The target is a bacterial MucR family transcriptional regulator.

Target sequence: MSESSQEDKNREELLGLTSEIVAAHVSNNTVAVGDLPDLIERVYRTLASVGSEQESRSDRPVPAVPAKQSVTPDYIICLEDGKKLKMLKRHLKTAYNLTPEEYRERWGLPPDYPMVSPNYAKQRSKLAKEIGLGTRSRRGGE

Starting nanobody, numbered sequentially along the chain: QVQLVESGGGLVQAGGSLRLSCAASGSVDEDDIWGWYRQAPGKQRELVAAIFDDGSTGYADSVKGRFTLSRDNAKNTVYLQMNSLKPEDTAVYYCNVFVNEDYWGQGTQVTVSS

Here is the predicted structure of the unmutated complex.
């Protein structure tokens, strides 16, 4: 059942305000009974969007930025929180306990969506070639 | 911005050892890639050792087994321990860190006498 007292309190307040607005409107305007549910929903939704952002539940994932804009040459923007990072995998593990696969699935990302910014990946590759390493120039599948 | 200060260079006999230090001021973190380069007179600058964003290290074949790169994250400092030095190791040694672009120190002279 309901777990968050803050969420319940906010919802109850919005319902009260919605009722006041709708009641005032219908007192002065003709609204068919069949139209009333839609009117109530629209007023409620509008109030929720004008006030503070309401988290409806825990995993309601609106990305911090559009996924198409999340990868830049120098950093990747984490869709969970908007943080600019050079290594996304470590952040996902420490902050959210998410694997790269879970993160990609959660956000609908392609399987080749990068976990390291492109310029860092290029720099590692460049250095590996430059010194002829015993370490690999790439991680896992390419 | 990042500023790098190298130290530890000098004159040493062949077979000797030196430890170079490079301390960073400014915004670096443990994910940044560090390198030591060297440039002998009349030659191109070459990468000698690197420590990568995952903490792994790599060395040029000419120094492998003799040089060891380490990092002290608490001090934002990397060290290059150079053992069994040879006259061919004589060069100006440059510290480098890649944050979003390369930053360079001013270099420290290492001279290995025969």
């Amino acid at each position: 059942m309901s777990e968050s007292s803050q969420e319940d309190k906010n919802r109850e307040e919005l319902l009260g305000l919605t009722s006041e607005i709708v009641a005032a409107h219908v007192s002065n305007n003709t609204v068919a009974v069949g139209d009333l549910p839609d009117l109530i929903e629209r007023v409620y939704r509008t109030l929720a969007s004008v006030g503070s952002e309401q988290e409806s539940r825990s995993d309601r994932p609106v990305p911090a930025v559009p996924a198409k804009q999340s990868v830049t040459p120098d950093y990747i923007i984490c869709l969970e929180d908007g943080k600019k990072l050079k290594m996304l995998k470590r952040h996902l593990k420490t902050a959210y306990n998410l694997t790269p696969e879970e993160y990609r699935e959660r956000w609908g990302l392609p399987p080749d969506y990068p976990m390291v910014s492109p310029n860092y990946a290029k720099q590692r590759s460049k250095l590996a070639k430059e010194i002829g390493l015993g370490t690999r120039s790439r991680r896992g599948g390419e | 911005q990042v500023q790098l200060v190298e130290s530890g260079g000098g004159l040493v006999q062949a077979g000797g050892s030196l430890r170079l230090s490079c301390a960073a001021s400014g915004s670096v973190d443990e994910d940044d890639i560090w390198g030591w380069y060297r440039q002998a007179p009349g030659k191109q600058r070459e990468l000698v050792a690197a420590i990568f964003d995952d903490g792994s290290t790599g060395y040029a074949d000419s120094v492998k087994g003799r040089f060891t790169l380490s990092r002290d994250n608490a001090k934002n400092t990397v060290y290059l321990q150079m053992n069994s030095l040879k006259p061919e190791d004589t060069a100006v040694y440059y510290c480098n860190v890649f944050v979003n672009e390369d930053y360079w120190g001013q270099g420290t002279q290492v001279t290995v006498s025969s």

All structures here are computed, and every effect on binding is judged from those models, not measured.

Trial 1 makes two replacements in the binder's CDR2, F52S and D54Y, and gives a predicted loss. Neither the starting design nor the variant is placed reliably on the target, so no contact explains the difference and neither replacement can be blamed alone. The starting design remains the running best.

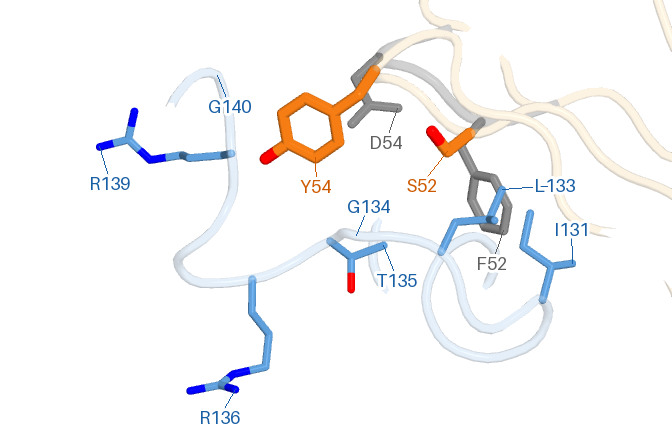
F52S and D54Y near target Ile131, Leu133 and Arg136, with the old binder laid onto the new pose, old side chains in gray, new ones in orange and target residues in blue. In every panel, a dashed line is a polar contact in that particular model; only those that persist from model to model count as bonds in the text.

Trial 2 tests G58Y, also in CDR2, and the result is a predicted loss. A large ring takes the place of a residue with no side chain, but the binding position stays uncertain and the cause cannot be traced. Gly58 stays.

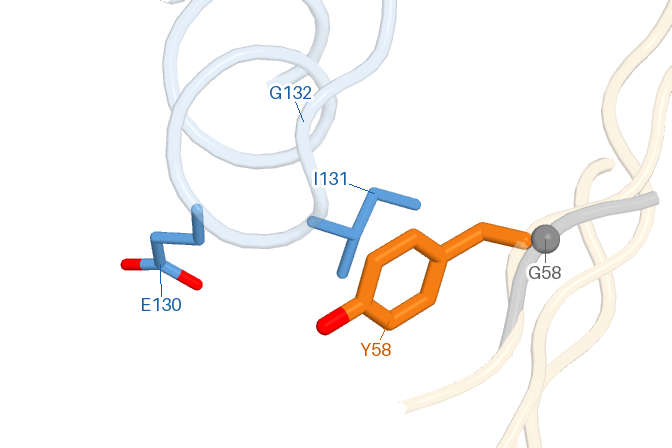
G58Y near target Glu130, Ile131 and Gly132, with the old binder laid onto the new pose.

Trial 3, D31W in CDR1, leaves predicted binding about the same. Trading an acid for a broad aromatic surface still yields no dependable model of the complex, and the replacement is not kept.

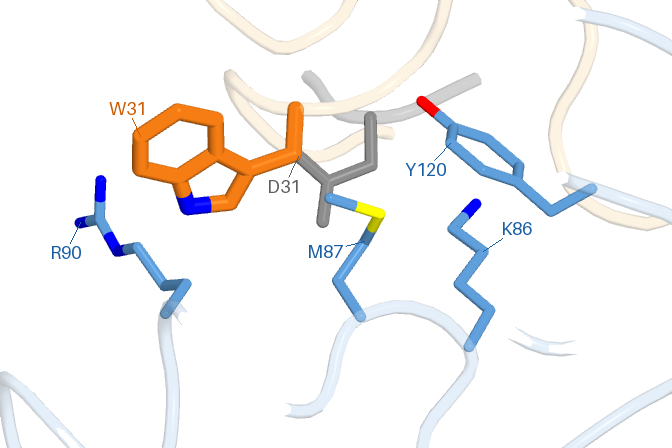
D31W with target Lys86, Met87, Arg90 and Tyr120.

In trial 4, D53M in CDR2 brings a predicted gain. The binder now takes up a defined position. Its Met53 lies against target Val116, Tyr120 and Arg124, and its backbone forms a hydrogen bond to target Arg90. A flexible, nonpolar side chain probably suits the valine, the tyrosine ring and the arginine's carbon stem better than a short acid that is costly to strip of water. This becomes the running best.

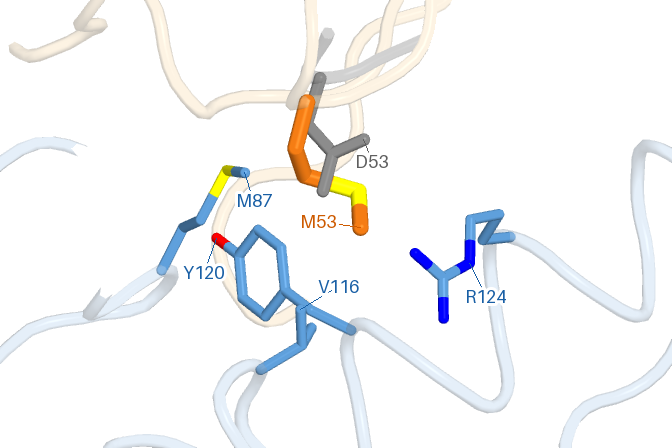
D53M with target Met87, Val116, Tyr120 and Arg124.

Trial 5 adds a hydroxyl in CDR3 with F98Y, for a predicted gain. Both the old and new rings rest on Tyr120 and Gln123, in a helical part of the target, while binder Ile33 loses touch with target Arg124. The hydroxyl may suit a partly exposed spot, but no new hydrogen bond appears, and the contacts do not account for the gain. Tyr98 is carried forward.

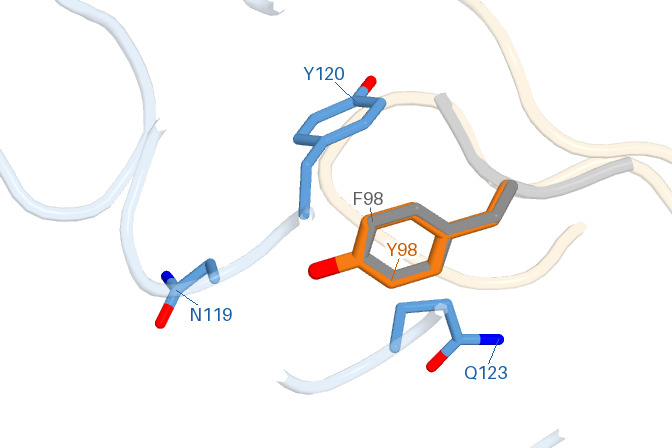
F98Y with target Asn119, Tyr120 and Gln123.

Trial 6 returns to G58Y on the current running best, and a predicted loss follows. Binder Gly58 only grazes target Ile131 and Leu133, and the tyrosine grazes Ile131 alone. A salt bridge appears between binder Asp102 and target Lys126, but does not offset the loss. The ring adds no useful packing, and the backbone here may prefer glycine's freedom. The replacement is dropped.

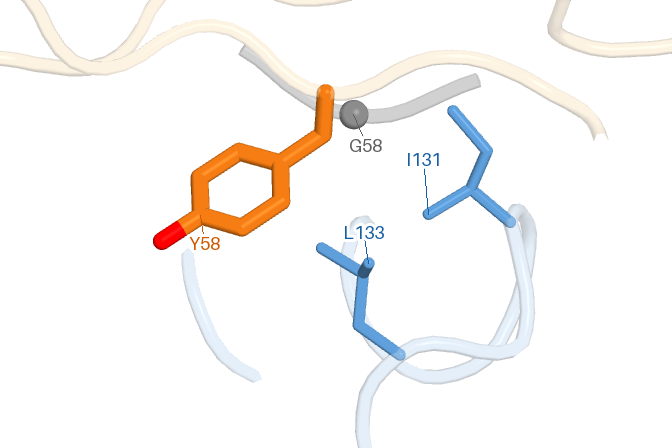
G58Y with target Ile131 and Leu133.

With N100F in CDR3, trial 7 produces a predicted gain. Binder Asn100 touches target Asp74 and makes a backbone hydrogen bond to target Tyr120. Phenylalanine keeps both interactions and also lies against target Tyr75, Lys86 and Tyr120, so the likely benefit is a ring covering aromatic and aliphatic surface that the small amide leaves open.

Elsewhere, binder Ile33 regains target Arg124, binder Asp102 pairs with target Lys126, and binder Asp54 loses its packing against target Met87. Phe100 joins the running best.

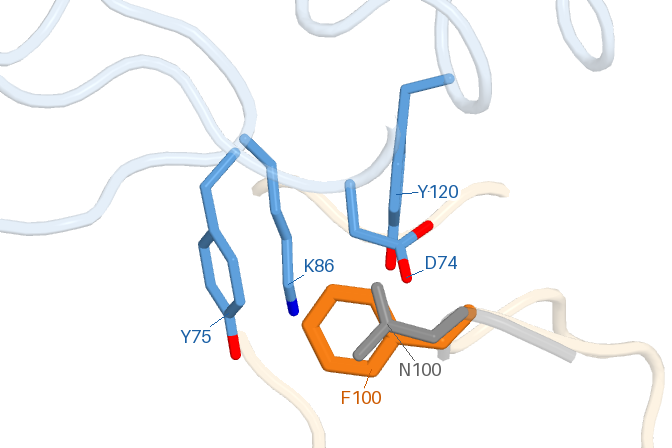
N100F with target Asp74, Tyr75, Lys86 and Tyr120.

Trial 8 combines I33M in CDR1 with D102N in CDR3, and the pair yields a predicted gain. Binder Met33 keeps the isoleucine's contacts with target Tyr120, Gln123 and Arg124 and extends to Leu127, as a longer, unbranched chain can. Binder Asn102 retains the hydrogen bond to target Gln123 but gives up the salt bridge to Lys126.

In CDR2, Phe52 shifts from target Arg124 to Ala128, and Met53 picks up contacts with target Lys86 and Val116. Broader nonpolar packing is a plausible explanation, though the credit cannot be divided between the two replacements. Both are carried forward.

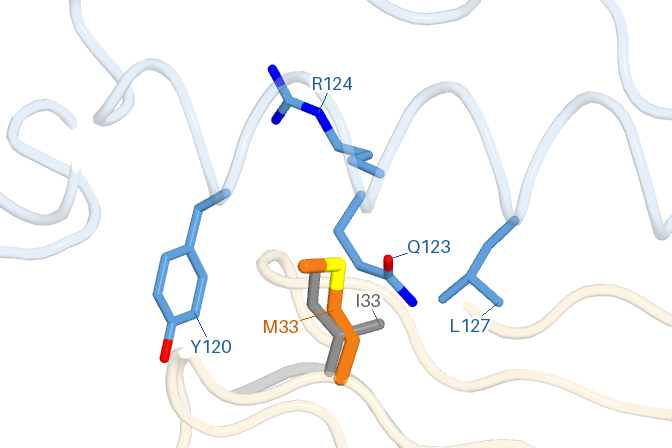
I33M with target Tyr120, Gln123, Arg124 and Leu127.

Trial 9 tries M53E in CDR2 and shows a large predicted loss. Binder Met53 nestles among target Lys86, Met87, Val116 and Tyr120, with its backbone bonded to Arg90. Glutamate keeps only Met87 from that set and turns to Arg124, forming a salt bridge.

CDR1 rearranges too: Glu30 and Asp31 lose packing against target Arg90 and Lys86, respectively, and Asp32 loses its hydrogen bond to target Tyr120, though Asp31 finds new contacts. As with the original aspartate, an acid seems a poor fit for this largely nonpolar site, even with a positive partner nearby. Met53 stays.

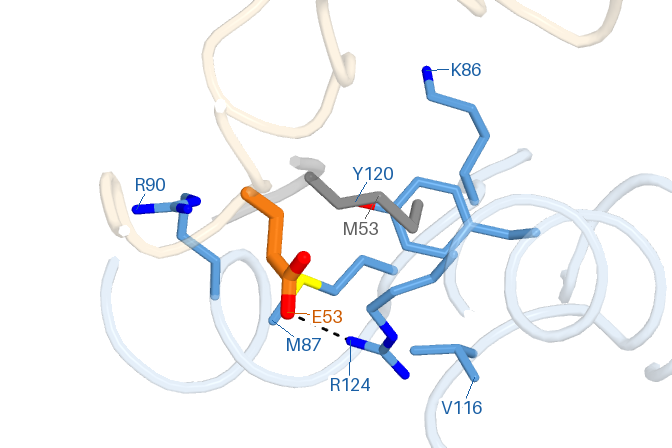
M53E with target Lys86, Met87, Arg90, Val116, Tyr120 and Arg124.

Trial 10 introduces Y59P in CDR2, with no appreciable change in predicted binding. Either residue merely brushes target Ile131, and binder Ala60 now settles against that isoleucine. Such a peripheral position apparently has little need of its aromatic ring. The running best keeps Tyr59.

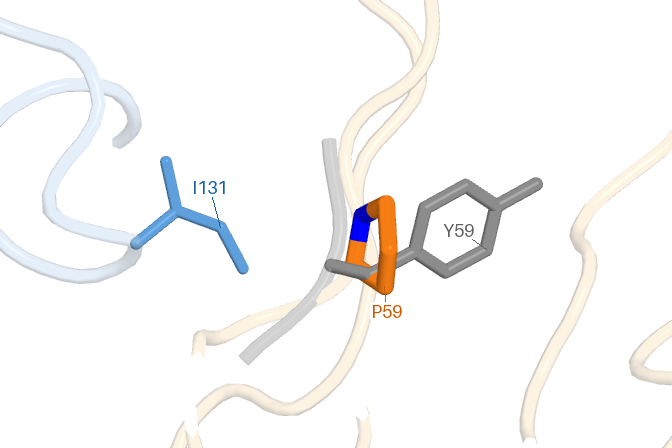
Y59P with target Ile131.

In trial 11, D54R in CDR2 leads to a large predicted loss. Binder Asp54 sits just within reach of target Met87 and Arg90, whereas arginine holds no lasting contact. Binder Asp31 and Met53 both lose packing against target Lys86, and binder Asp32 loses its bond to target Tyr120, with new contacts to Met87, Tyr120 and Arg124 failing to compensate. Reversing the charge beside a basic patch probably unsettles both loops, so a lightly touching residue can still matter. Asp54 is retained.

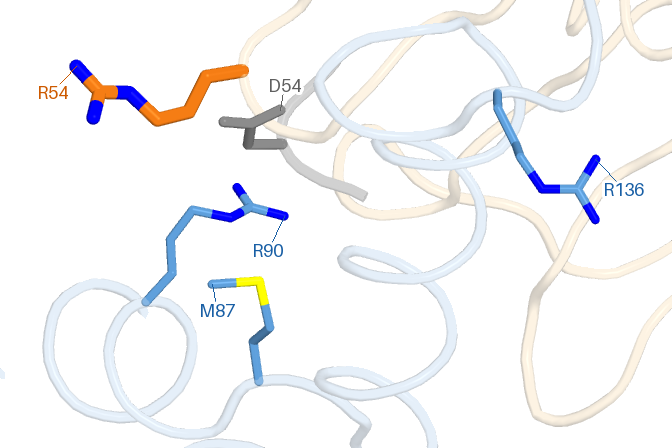
D54R with target Met87, Arg90 and Arg136.

A large predicted loss accompanies trial 12, D32Y in CDR1. Binder Asp32 forms a salt bridge with target Lys86 and a hydrogen bond with target Tyr120. Tyrosine touches and hydrogen-bonds to the lysine, but loses the charge pairing and the link to Tyr120. The backbone bonds from binder Met53 to target Arg90 and from binder Phe100 to target Tyr120 also disappear. The compact acid appears to organize contacts beyond its own, and it stays.

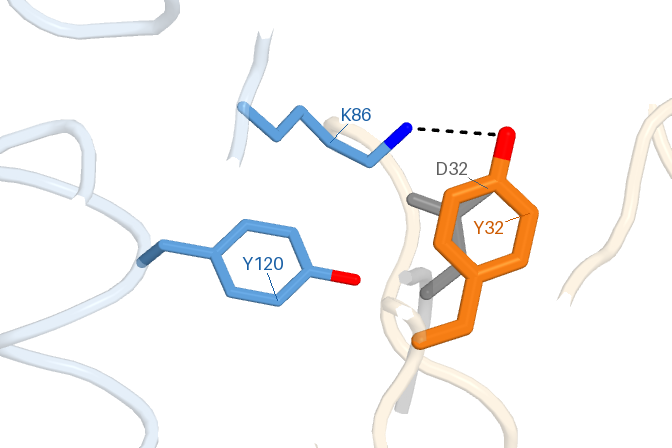
D32Y with target Lys86 and Tyr120.

Trial 13 makes the CDR1 replacement M33K, at a large predicted loss. Binder Met33 lies along target Tyr120, Gln123, Arg124 and Leu127, but with lysine the complex is no longer modelled with confidence. The two side chains are similar in reach, so the likely problem is a positive charge buried beside Arg124, where both isoleucine and methionine fit. The running best is unchanged.

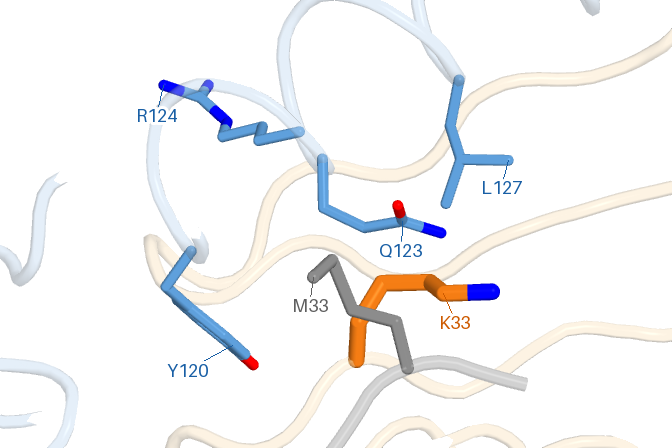
M33K with target Tyr120, Gln123, Arg124 and Leu127.

Trial 14 pairs Y59F in CDR2 with Y98R in CDR3, and the outcome is a large predicted loss. The binder's placement becomes uncertain. Its Tyr59 has only a glancing contact with target Ile131 and tolerates proline, while its Tyr98 rests on target Tyr120 and Gln123. That makes the arginine the more likely cause, although this trial does not isolate it. Neither replacement is kept.

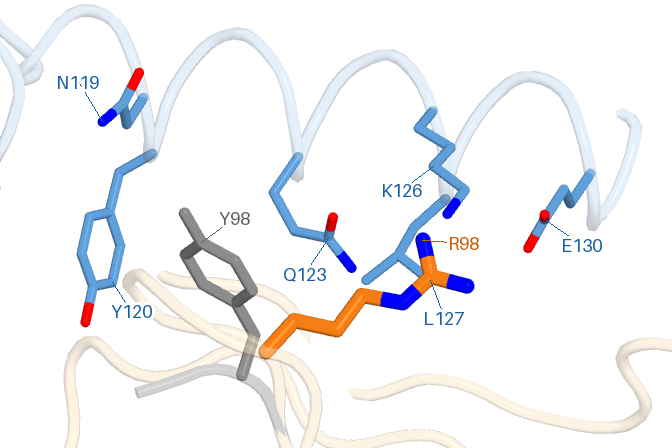
Y98R near target Asn119, Tyr120, Gln123 and Lys126, with the variant laid onto the earlier design's pose.

For trial 15, Y98H in CDR3, the models give a large predicted loss. Again no reliable binding position emerges. Histidine is aromatic, but it is smaller and more polar, and it probably cannot cover target Tyr120 and Gln123 as a six-membered ring does. Tyr98 remains.

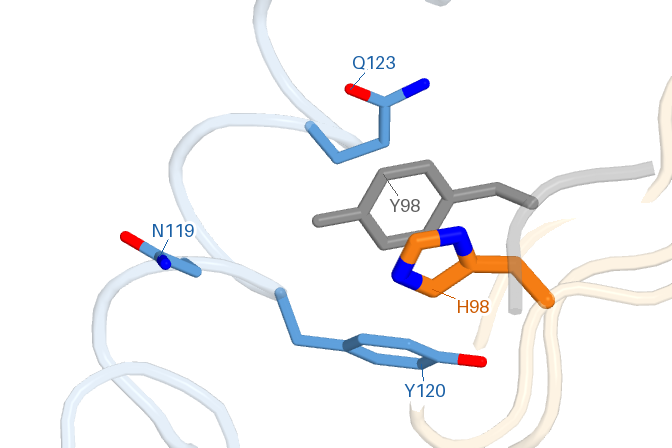
Y98H with target Asn119, Tyr120 and Gln123.

Trial 16 tests F52L in CDR2 and returns a large predicted loss. Binder Phe52 spans target Leu127 and Ala128, while leucine reaches only Leu127. The neighboring Met53 loses its backbone bond to target Arg90, and both it and binder Asp31 lose packing against target Lys86. The ring seems to fill space along the helix while holding its own loop in place, which nonpolar character alone does not achieve. Phe52 stays.

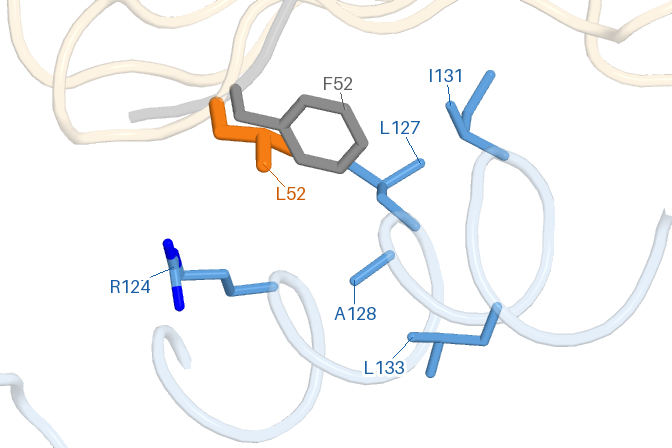
F52L with target Arg124, Leu127, Ala128, Ile131 and Leu133.

Trial 17 joins M53E in CDR2 with Y98F in CDR3, resulting in a large predicted loss. Binder Phe98 preserves the contacts with target Tyr120 and Gln123. Binder Glu53 again trades packing against target Lys86, Val116 and Tyr120 for a salt bridge to Arg124, this time keeping the backbone bond to Arg90. CDR1 shifts much as before, and binder Phe100 loses target Asp74. Since M53E alone causes a large predicted loss, it probably accounts for much of this one. Both replacements are discarded.

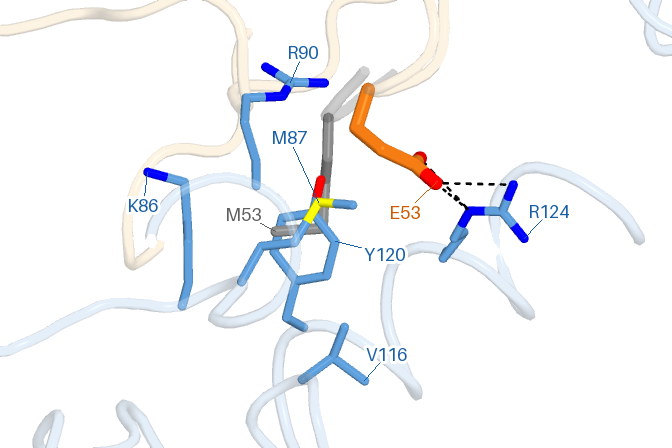
M53E with target Lys86, Met87, Arg90, Val116, Tyr120 and Arg124.

In trial 18, Y98L in CDR3 gives a large predicted loss. Without the ring against target Tyr120 and Gln123, the complex cannot be placed with confidence. Leucine is nonpolar but shorter and branched. Taken with the other variants, this suggests that the site needs the flat, six-membered ring of tyrosine or phenylalanine. Tyr98 is kept.

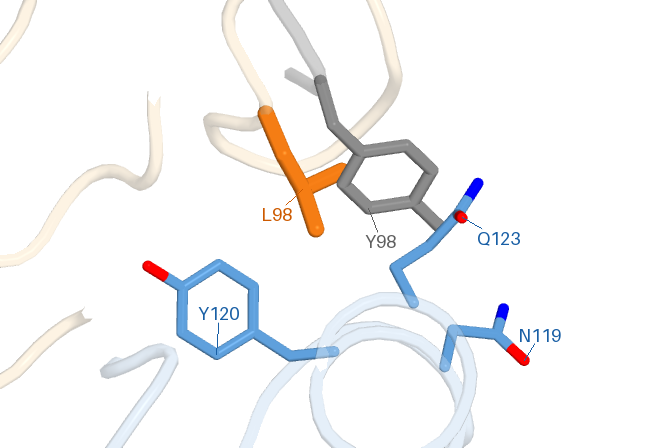
Y98L with target Asn119, Tyr120 and Gln123.

The best design overall comes from trial 8 and carries I33M, D53M, F98Y, N100F and D102N. It shows a large predicted gain over the start, and its interface is modelled with confidence.

Final sequence: QVQLVESGGGLVQAGGSLRLSCAASGSVDEDDMWGWYRQAPGKQRELVAAIFMDGSTGYADSVKGRFTLSRDNAKNTVYLQMNSLKPEDTAVYYCNVYVFENYWGQGTQVTVSS

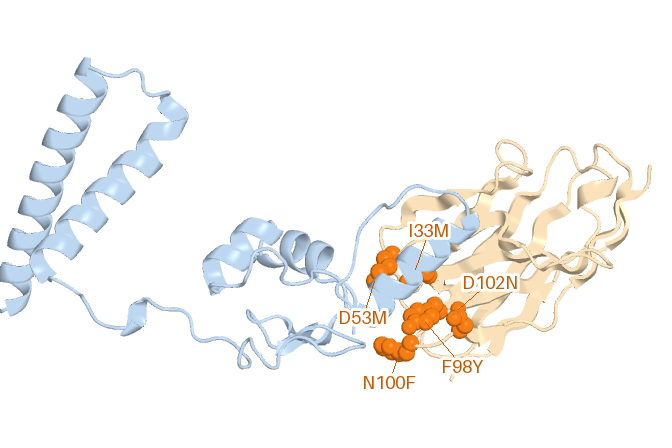
The whole final complex, with the target in pale blue, the binder in pale orange and the side chains that differ from the start as orange spheres.

The predictions favor a binder that surrounds target Tyr120 and follows the helical surface through Gln123, Arg124 and Leu127 with nonpolar and aromatic side chains. On the binder, that means methionine at 53, an uncharged chain such as methionine at 33, phenylalanine at 52 and 100, and a six-membered ring at 98, preferably tyrosine.

Beside this core, the models favor an acidic CDR1, with Asp29 and Asp32 pairing with target Lys86, and Glu30 and Asp31 with target Arg90. Of these, only Asp32 is tested in a well-defined complex. Binder Asn102 bonds to target Gln123. In the framework, untested here, Tyr37 bonds to target Glu130 and Leu47 covers target Leu127, Glu130 and Ile131.

The predictions argue against an acid at binder position 53, a positive charge at 33 or 54, tyrosine at 32 or 58, and smaller side chains at 52 or 98. On this target, they favor keeping the core packed over giving up that packing for a new salt bridge.